The target is a GNAT family acetyltransferase from Paenibacillus that resembles N-acetylglutamate synthase. The site spans a strand near its N-terminus, the face of a neighbouring helix, and aromatic residues near its C-terminus.

Target sequence: MKDFQVELWLREARMEDSVLVTKLIRESFQAQAQQLGLTEAEYPHYVAFEREKDSRERIIDTTVVVLYHLSNVPIGTIGYYAEGNNGIIERLAILPAYRGRSYGKELLQSAENDLFAVHDCQTVSISIAACFEKLQRYYESMKYVAIEKKKYPSLPFEVLHMQKTLDSWRRFYE

Our starting binder is a 113-residue nanobody: QVQLVESGGGLVQPGRSLRLSCAASGYPLSLLDVAWYRQAPGKQRELVASILSSGSIYYADSVKGRFTISRDNGKNTVYLQMNSLKPEDTAVYYCNVNVGGYWGQGTQVTVSS

Backbone model:
Amino acid sequence: MKDFQVELWLREARMEDSVLVTKLIRESFQAQAQQLGLTEAEYPHYVAFEREKDSRERIIDTTVVVLYHLSNVPIGTIGYYAEGNNGIIERLAILPAYRGRSYGKELLQSAENDLFAVHDCQTVSISIAACFEKLQRYYESMKYVAIEKKKYPSLPFEVLHMQKTLDSWRRFYE
Amino acid sequence: QVQLVESGGGLVQPGRSLRLSCAASGYPLSLLDVAWYRQAPGKQRELVASILSSGSIYYADSVKGRFTISRDNGKNTVYLQMNSLKPEDTAVYYCNVNVGGYWGQGTQVTVSS
Repeated sequence: MKDFQVELWLREARMEDSVLVTKLIRESFQAQAQQLGLTEAEYPHYVAFEREKDSRERIIDTTVVVLYHLSNVPIGTIGYYAEGNNGIIERLAILPAYRGRSYGKELLQSAENDLFAVHDCQTVSISIAACFEKLQRYYESMKYVAIEKKKYPSLPFEVLHMQKTLDSWRRFYE
Repeated sequence: QVQLVESGGGLVQPGRSLRLSCAASGYPLSLLDVAWYRQAPGKQRELVASILSSGSIYYADSVKGRFTISRDNGKNTVYLQMNSLKPEDTAVYYCNVNVGGYWGQGTQVTVSS
């Protein structure tokens, strides 16, 4: 619908964006941290507690993208990189005020298209807290399939690893 | 692999128009986020216009109202129509797919009396 289309744009984050990226991530993941009962003091490496230094390192070492709405309002971010033939998507973040409008799908599809079409990945992987069933269903609706649950020493919850294949991605765009 | 070929640059007088083309092979541009960037000598590369796979369009303030980005999926090509050209539009123009994923070789635009 023409009236539904809102001016959106995205660009790769630069070093000067590190504070912005940190803010987008921390604000977007706060509710998850609260639901899991996590504090920064106890679990400083959980995504909701990303530090500016961490954002700087990701901007240097991986691809970080910022999504803007209307008059240059930053509303979300995503990070991704390729490890051989497998793409890794991480830190998909949309500010709470902008959720429910498919803006997260825009960022996710942008990363998937880059990894599958430009980086020639055969698979793309994401991970979530295994207890977040609604989030799992969201990724399943995007054709991700649960691969394994894994416990990590740094986290008090199981992580669900999910994966999307090149064939699955192609099928939706044929 | 996505290959990008820019064309349509040249030397023109102020007030004239040019149309840049970014032709892609290897993958449908309709699935990709496409942007035009430009870089003048000694300056950083800057975003000029973009069209996302969703159809969302953005223009930098310096070109809004003068430049139009469009996509022809049948020709697998994205265009940048540049009207009312000014000397400050002088730059090498690059087509980019998926924000830093793939860049074309660039096409020179020179606006000079």

Numbering runs sequentially along each chain and follows no antibody scheme. However plausible they look, all structures and binding effects here are computed, not measured. Each mutant is made from, and compared with, the best design so far, our working design.

Ser56, in the binder's CDR2, rests against target Leu8. Does Ser56Asp cost us anything in binding to the target?

Prediction: Yes, binding weakens, so we keep serine. The mutant has no reliable placement, but a carboxylate may be unwelcome between the target's greasy Leu8 and acidic Glu106.

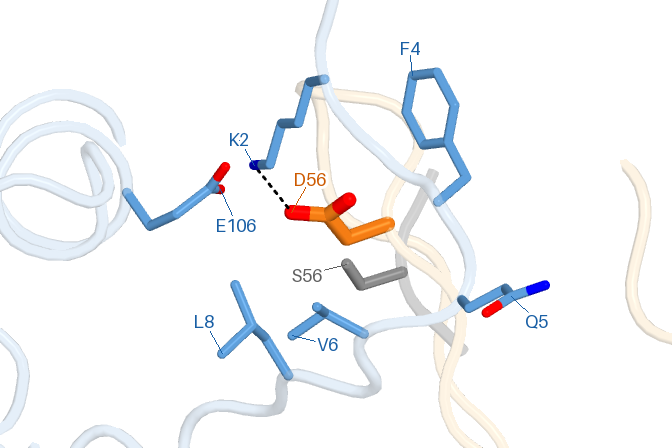
Ser56Asp near target Leu8 and Glu106, with the old side chain gray, the new one orange and target residues blue. Only one of the repeated predictions is pictured each time, with dashes for its possible hydrogen bonds; the text follows the consensus of the predictions, so the two can differ.

Nearby, binder Ser54 hydrogen-bonds to target Glu106. What happens to binding when Ser54Asp is paired with Ser56Tyr?

Prediction: It likely goes down, and both serines stay. The binding geometry is uncertain. Repulsion from Glu106 or excess bulk at position 56 could be responsible.

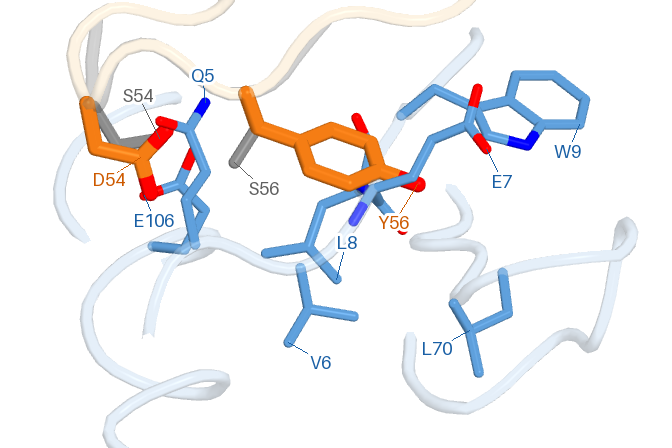
Ser54Asp and Ser56Tyr, laid onto the earlier design's pose, near target Leu8, Trp9 and Glu106.

Leu31 in CDR1 touches target Tyr173 and makes a backbone hydrogen bond to Asn113, while Gly101 in CDR3 grazes target Asp114 and Val118. Is it true that Leu31Ile with Gly101Ser would leave binding unaffected?

Prediction: No, binding would rise, and both mutations enter the working design. Ile31 keeps the old contacts and adds target Trp169. Ser101 only brushes Asp114, and binder Leu32 loses its packing against Asn113. Isoleucine may fit the aromatic pair better, though we cannot separate the two mutations.

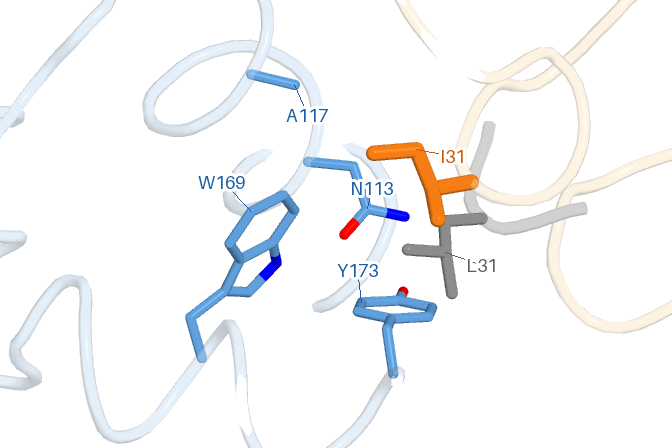
Leu31Ile beside target Asn113, Trp169 and Tyr173.

Ser53 in CDR2 just reaches target Asn113. Does Ser53Val cost us any binding?

Prediction: No cost; binding holds about level, and without a gain we keep serine. Valine skims target Asn113 and Tyr173, probably burying too little surface to matter.

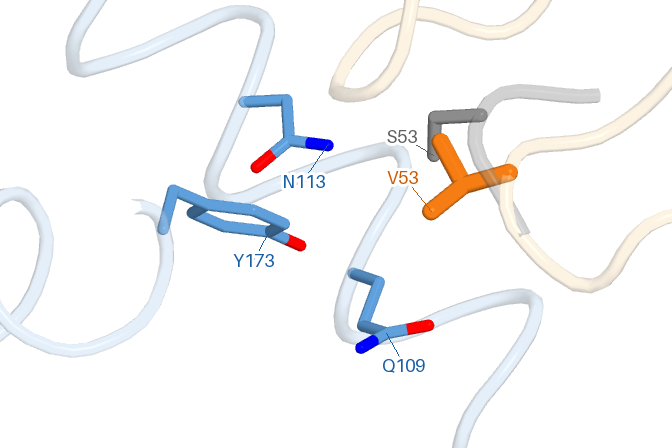
Ser53Val near target Gln109, Asn113 and Tyr173.

Tyr27 in CDR1 lies against target Ala117, and binder Ser54 still bonds to target Glu106. What happens to binding in the mutant carrying Tyr27Phe and Ser54Pro?

Prediction: It likely falls sharply, and we take neither. No dependable arrangement emerges. Both mutations remove a hydroxyl; proline forfeits the serine's hydrogen bond and may also distort CDR2.

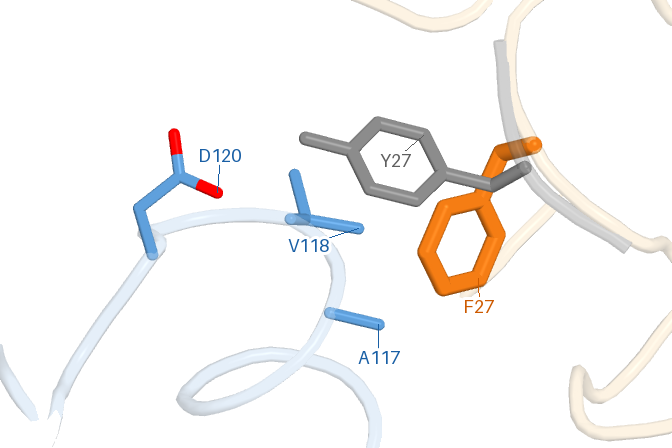
Tyr27Phe near target Ala117, Val118 and Asp120.

Leu52 in CDR2 nestles against target Leu8 and Leu10. Is it true that Leu52Lys would leave binding unaffected?

Prediction: No, binding would drop steeply, so leucine stays. The new contacts cannot be assigned, but burying a charge against two leucines probably costs hydration with little in return.

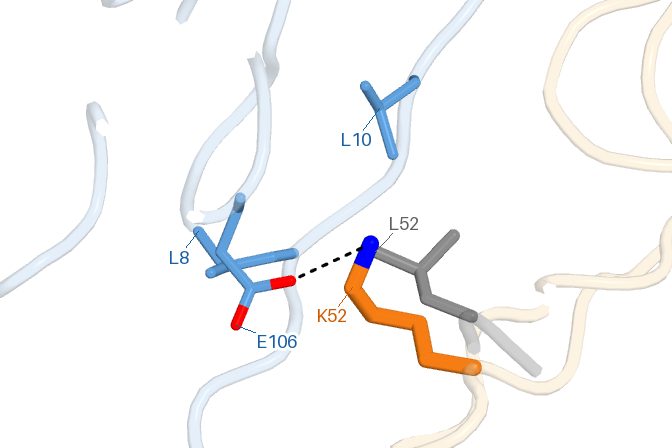
Leu52Lys beside target Leu8, Leu10 and Glu106.

Ile57 in CDR2 lightly touches target Val6, Glu7 and Leu8, while Val99 in CDR3 sits against target Leu10, Arg11, Glu12 and Val65. Do Ile57Thr and Val99Ser together cost us anything?

Prediction: Yes, a great deal of binding is lost, and both are dropped. The complex is too uncertain to read. Losing valine's nonpolar packing is a plausible cause, although Thr57 may contribute.

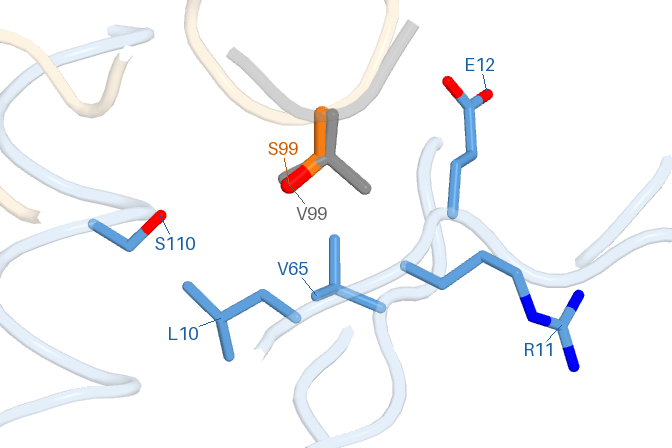
Val99Ser among target Leu10, Arg11, Glu12 and Val65.

Binder Ser53 makes only glancing contact with target Asn113, as does CDR3's Tyr102 now with target Val118. What happens to binding with Ser53Tyr and Tyr102Met?

Prediction: It likely goes up, and we carry both forward. Tyr53 lies along target Glu106, Gln109 and Ser110 and hydrogen-bonds to Gln109, while flexible Met102 settles against Val118. Either or both could help by covering more of the helix.

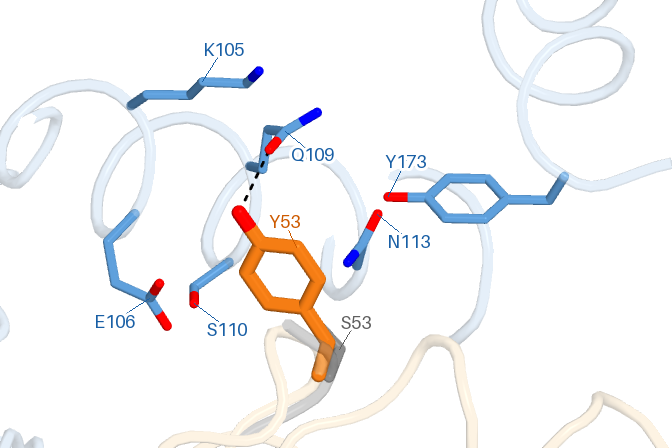
Ser53Tyr beside target Glu106, Gln109 and Ser110.

Asn98 in CDR3 presses against target Asp114 and hydrogen-bonds to it. Is it true that Asn98Gly would leave binding unaffected?

Prediction: No, binding would rise, so Gly98 joins the working design. Glycine scarcely touches target Tyr80 and Asp114, and binder Leu52 loses contact with target Glu106. However, binder Leu32 regains target Asn113, and binder Ser101 gains a hydrogen bond to target His119. Removing the side chain may let the loops seat better, outweighing the lost bond.

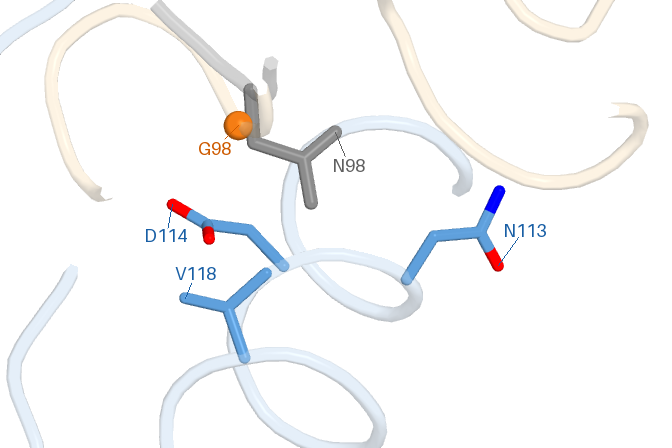
Asn98Gly near target Asn113, Asp114 and Val118.

Binder Tyr53 now hydrogen-bonds to both target Gln109 and the backbone of Glu106, while Gly100 in CDR3 grazes target Glu12. Does Tyr53Asn with Gly100Arg cost us anything?

Prediction: Yes, much binding is lost, and neither is kept. Arg100 forms a salt bridge with Glu12, but Asn53 hardly reaches the helix, and binder Asp33 ends up near the like-charged Glu106. The salt bridge apparently cannot repay these changes, or arginine brings a cost of its own.

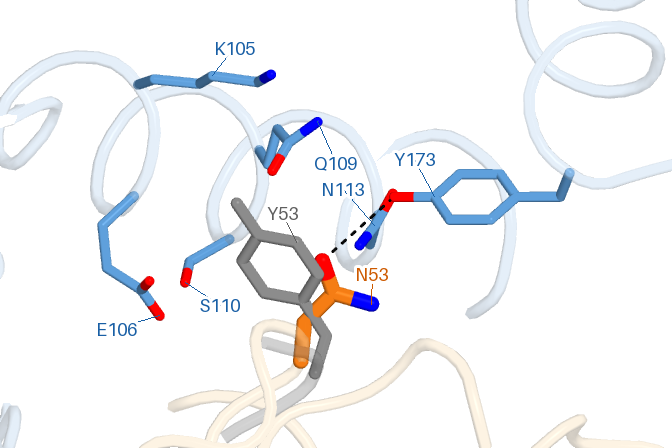
Tyr53Asn near target Glu106, Gln109, Asn113 and Tyr173.

Binder Leu52 covers target Leu8 and Leu10, and binder Val99 covers target Leu10 through Glu12 and Val65. What happens to binding when Leu52Lys comes with Val99Lys?

Prediction: It likely plunges, and the working design stands. No trustworthy placement is found. Charges probably suit this nonpolar patch poorly, but Leu52Lys already fares badly alone, so we learn little about Lys99.

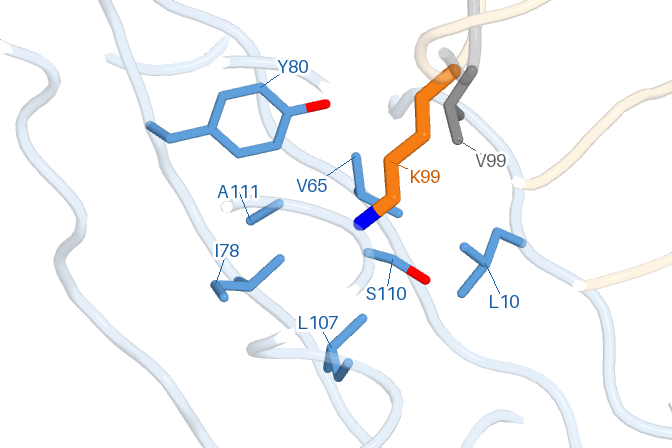
Val99Lys, laid onto the earlier design's pose, near target Leu10, Val65 and Tyr80.

Binder Ser56 now only brushes target Leu8 and Glu106. Is it true that Ser56Gly would leave binding unaffected?

Prediction: No, binding would drop, so serine remains. Glycine still grazes Leu8, and the local contacts explain little. Elsewhere, binder Leu52 and the acidic Asp33 approach target Glu106, and binder Ser101 loses its bond to target His119. Since aspartate also fares worse, as does tyrosine in a pair, a small neutral side chain may help position CDR2.

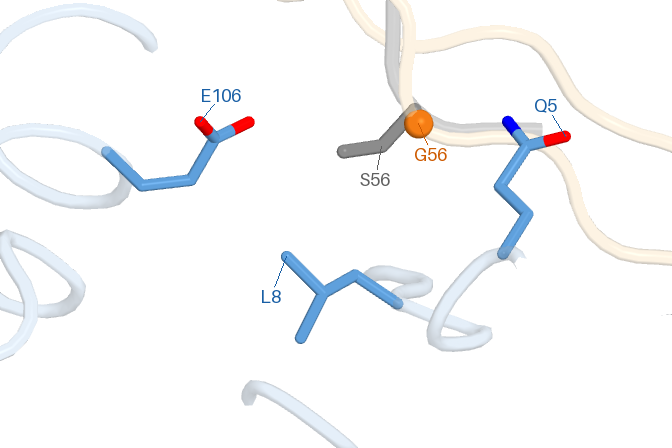
Ser56Gly near target Gln5, Leu8 and Glu106.

Binder Val99 retains its contacts around target Leu10, while binder Ser101 hydrogen-bonds to target Asp114 and His119 and leans on Val118. Do Val99Thr and Ser101Ala cost us anything?

Prediction: Yes, binding weakens, and we discard both. Thr99 keeps target Arg11, Glu12 and Val65 but loses Leu10, and Ala101 makes neither hydrogen bond. The pair may be adding a hydroxyl where the surface is greasy and removing one where it is polar.

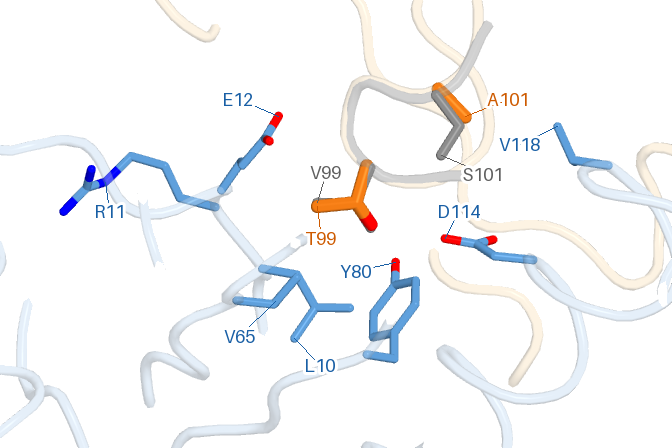
Val99Thr and Ser101Ala near target Leu10, Val65, Asp114 and Val118.

Leu32 in CDR1 rests on target Asn113, and binder Tyr53 bonds to target Glu106 and Gln109. What happens to binding with Leu32Tyr and Tyr53Phe?

Prediction: It likely goes far down, so neither is adopted. Phe53 keeps the ring's packing without its hydrogen bonds. Tyr32 moves onto target Ala117 and Val118, and binder Ser101 loses its bond to target His119. The missing hydroxyl, the added bulk or both may be to blame.

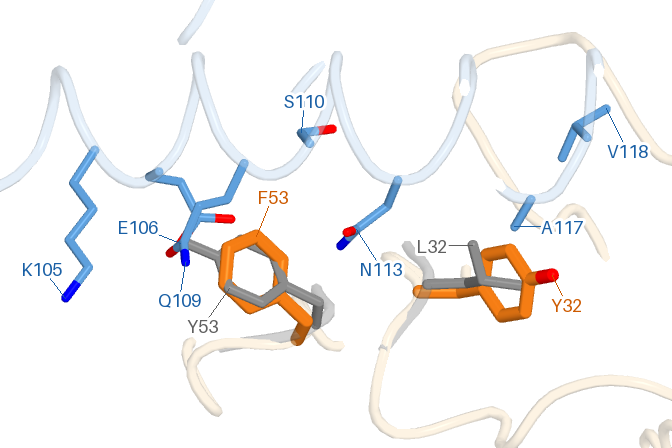
Tyr53Phe and Leu32Tyr near target Glu106, Gln109, Ala117 and Val118.

Starting from those same contacts of binder Leu32 and Tyr53, is it true that Leu32Phe with Tyr53Glu would leave binding unaffected?

Prediction: No, binding would drop greatly, and the working design is unchanged. Phe32 meets target Asn113 and Ala117, Glu53 merely skims target Gln109 and Tyr173, and binder Ser101 again loses its bond to His119. Glutamate probably replaces the ring poorly beside the target's acidic Glu106, and a ring at position 32 may disturb the fit.

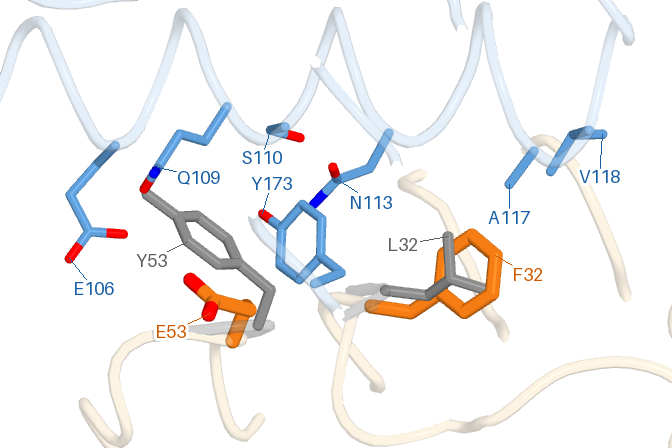
Tyr53Glu and Leu32Phe near target Glu106, Gln109, Asn113 and Ala117.

The best design overall carries Leu31Ile, Ser53Tyr, Asn98Gly, Gly101Ser and Tyr102Met. It is predicted to bind far better than the start, with moderate confidence in its modelled interface.

Final sequence: QVQLVESGGGLVQPGRSLRLSCAASGYPLSILDVAWYRQAPGKQRELVASILYSGSIYYADSVKGRFTISRDNGKNTVYLQMNSLKPEDTAVYYCNVGVGSMWGQGTQVTVSS

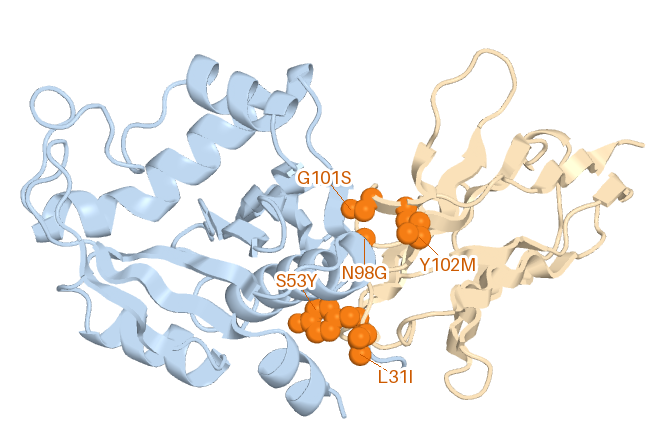
The whole final complex, with the target pale blue, the binder pale orange and side chains that differ from the start as orange spheres.

So what does this target want from a binder? Along the strand, the predictions favor nonpolar side chains, with binder Leu52 and Val99 covering the patch around target Leu10. Binder Leu47 and Tyr58 rest on target Trp9, though neither is tested.

Along the helix, they favor packing combined with neutral hydrogen bonding: binder Tyr53 and Ser54 around target Glu106 and Gln109, and binder Ser101 at target Asp114 and His119. Binder Ile31 meets the target's C-terminal aromatics, and binder Met102 covers target Val118. Most of these preferences come from paired mutations, whereas Leu52, Ser56 and Gly98 have support from single ones.

The predictions argue against lysine at binder position 52 and aspartate or glycine at 56. Less directly, they discourage polar residues at 99, aspartate or proline at 54, rings at 32, and giving up tyrosine at 53.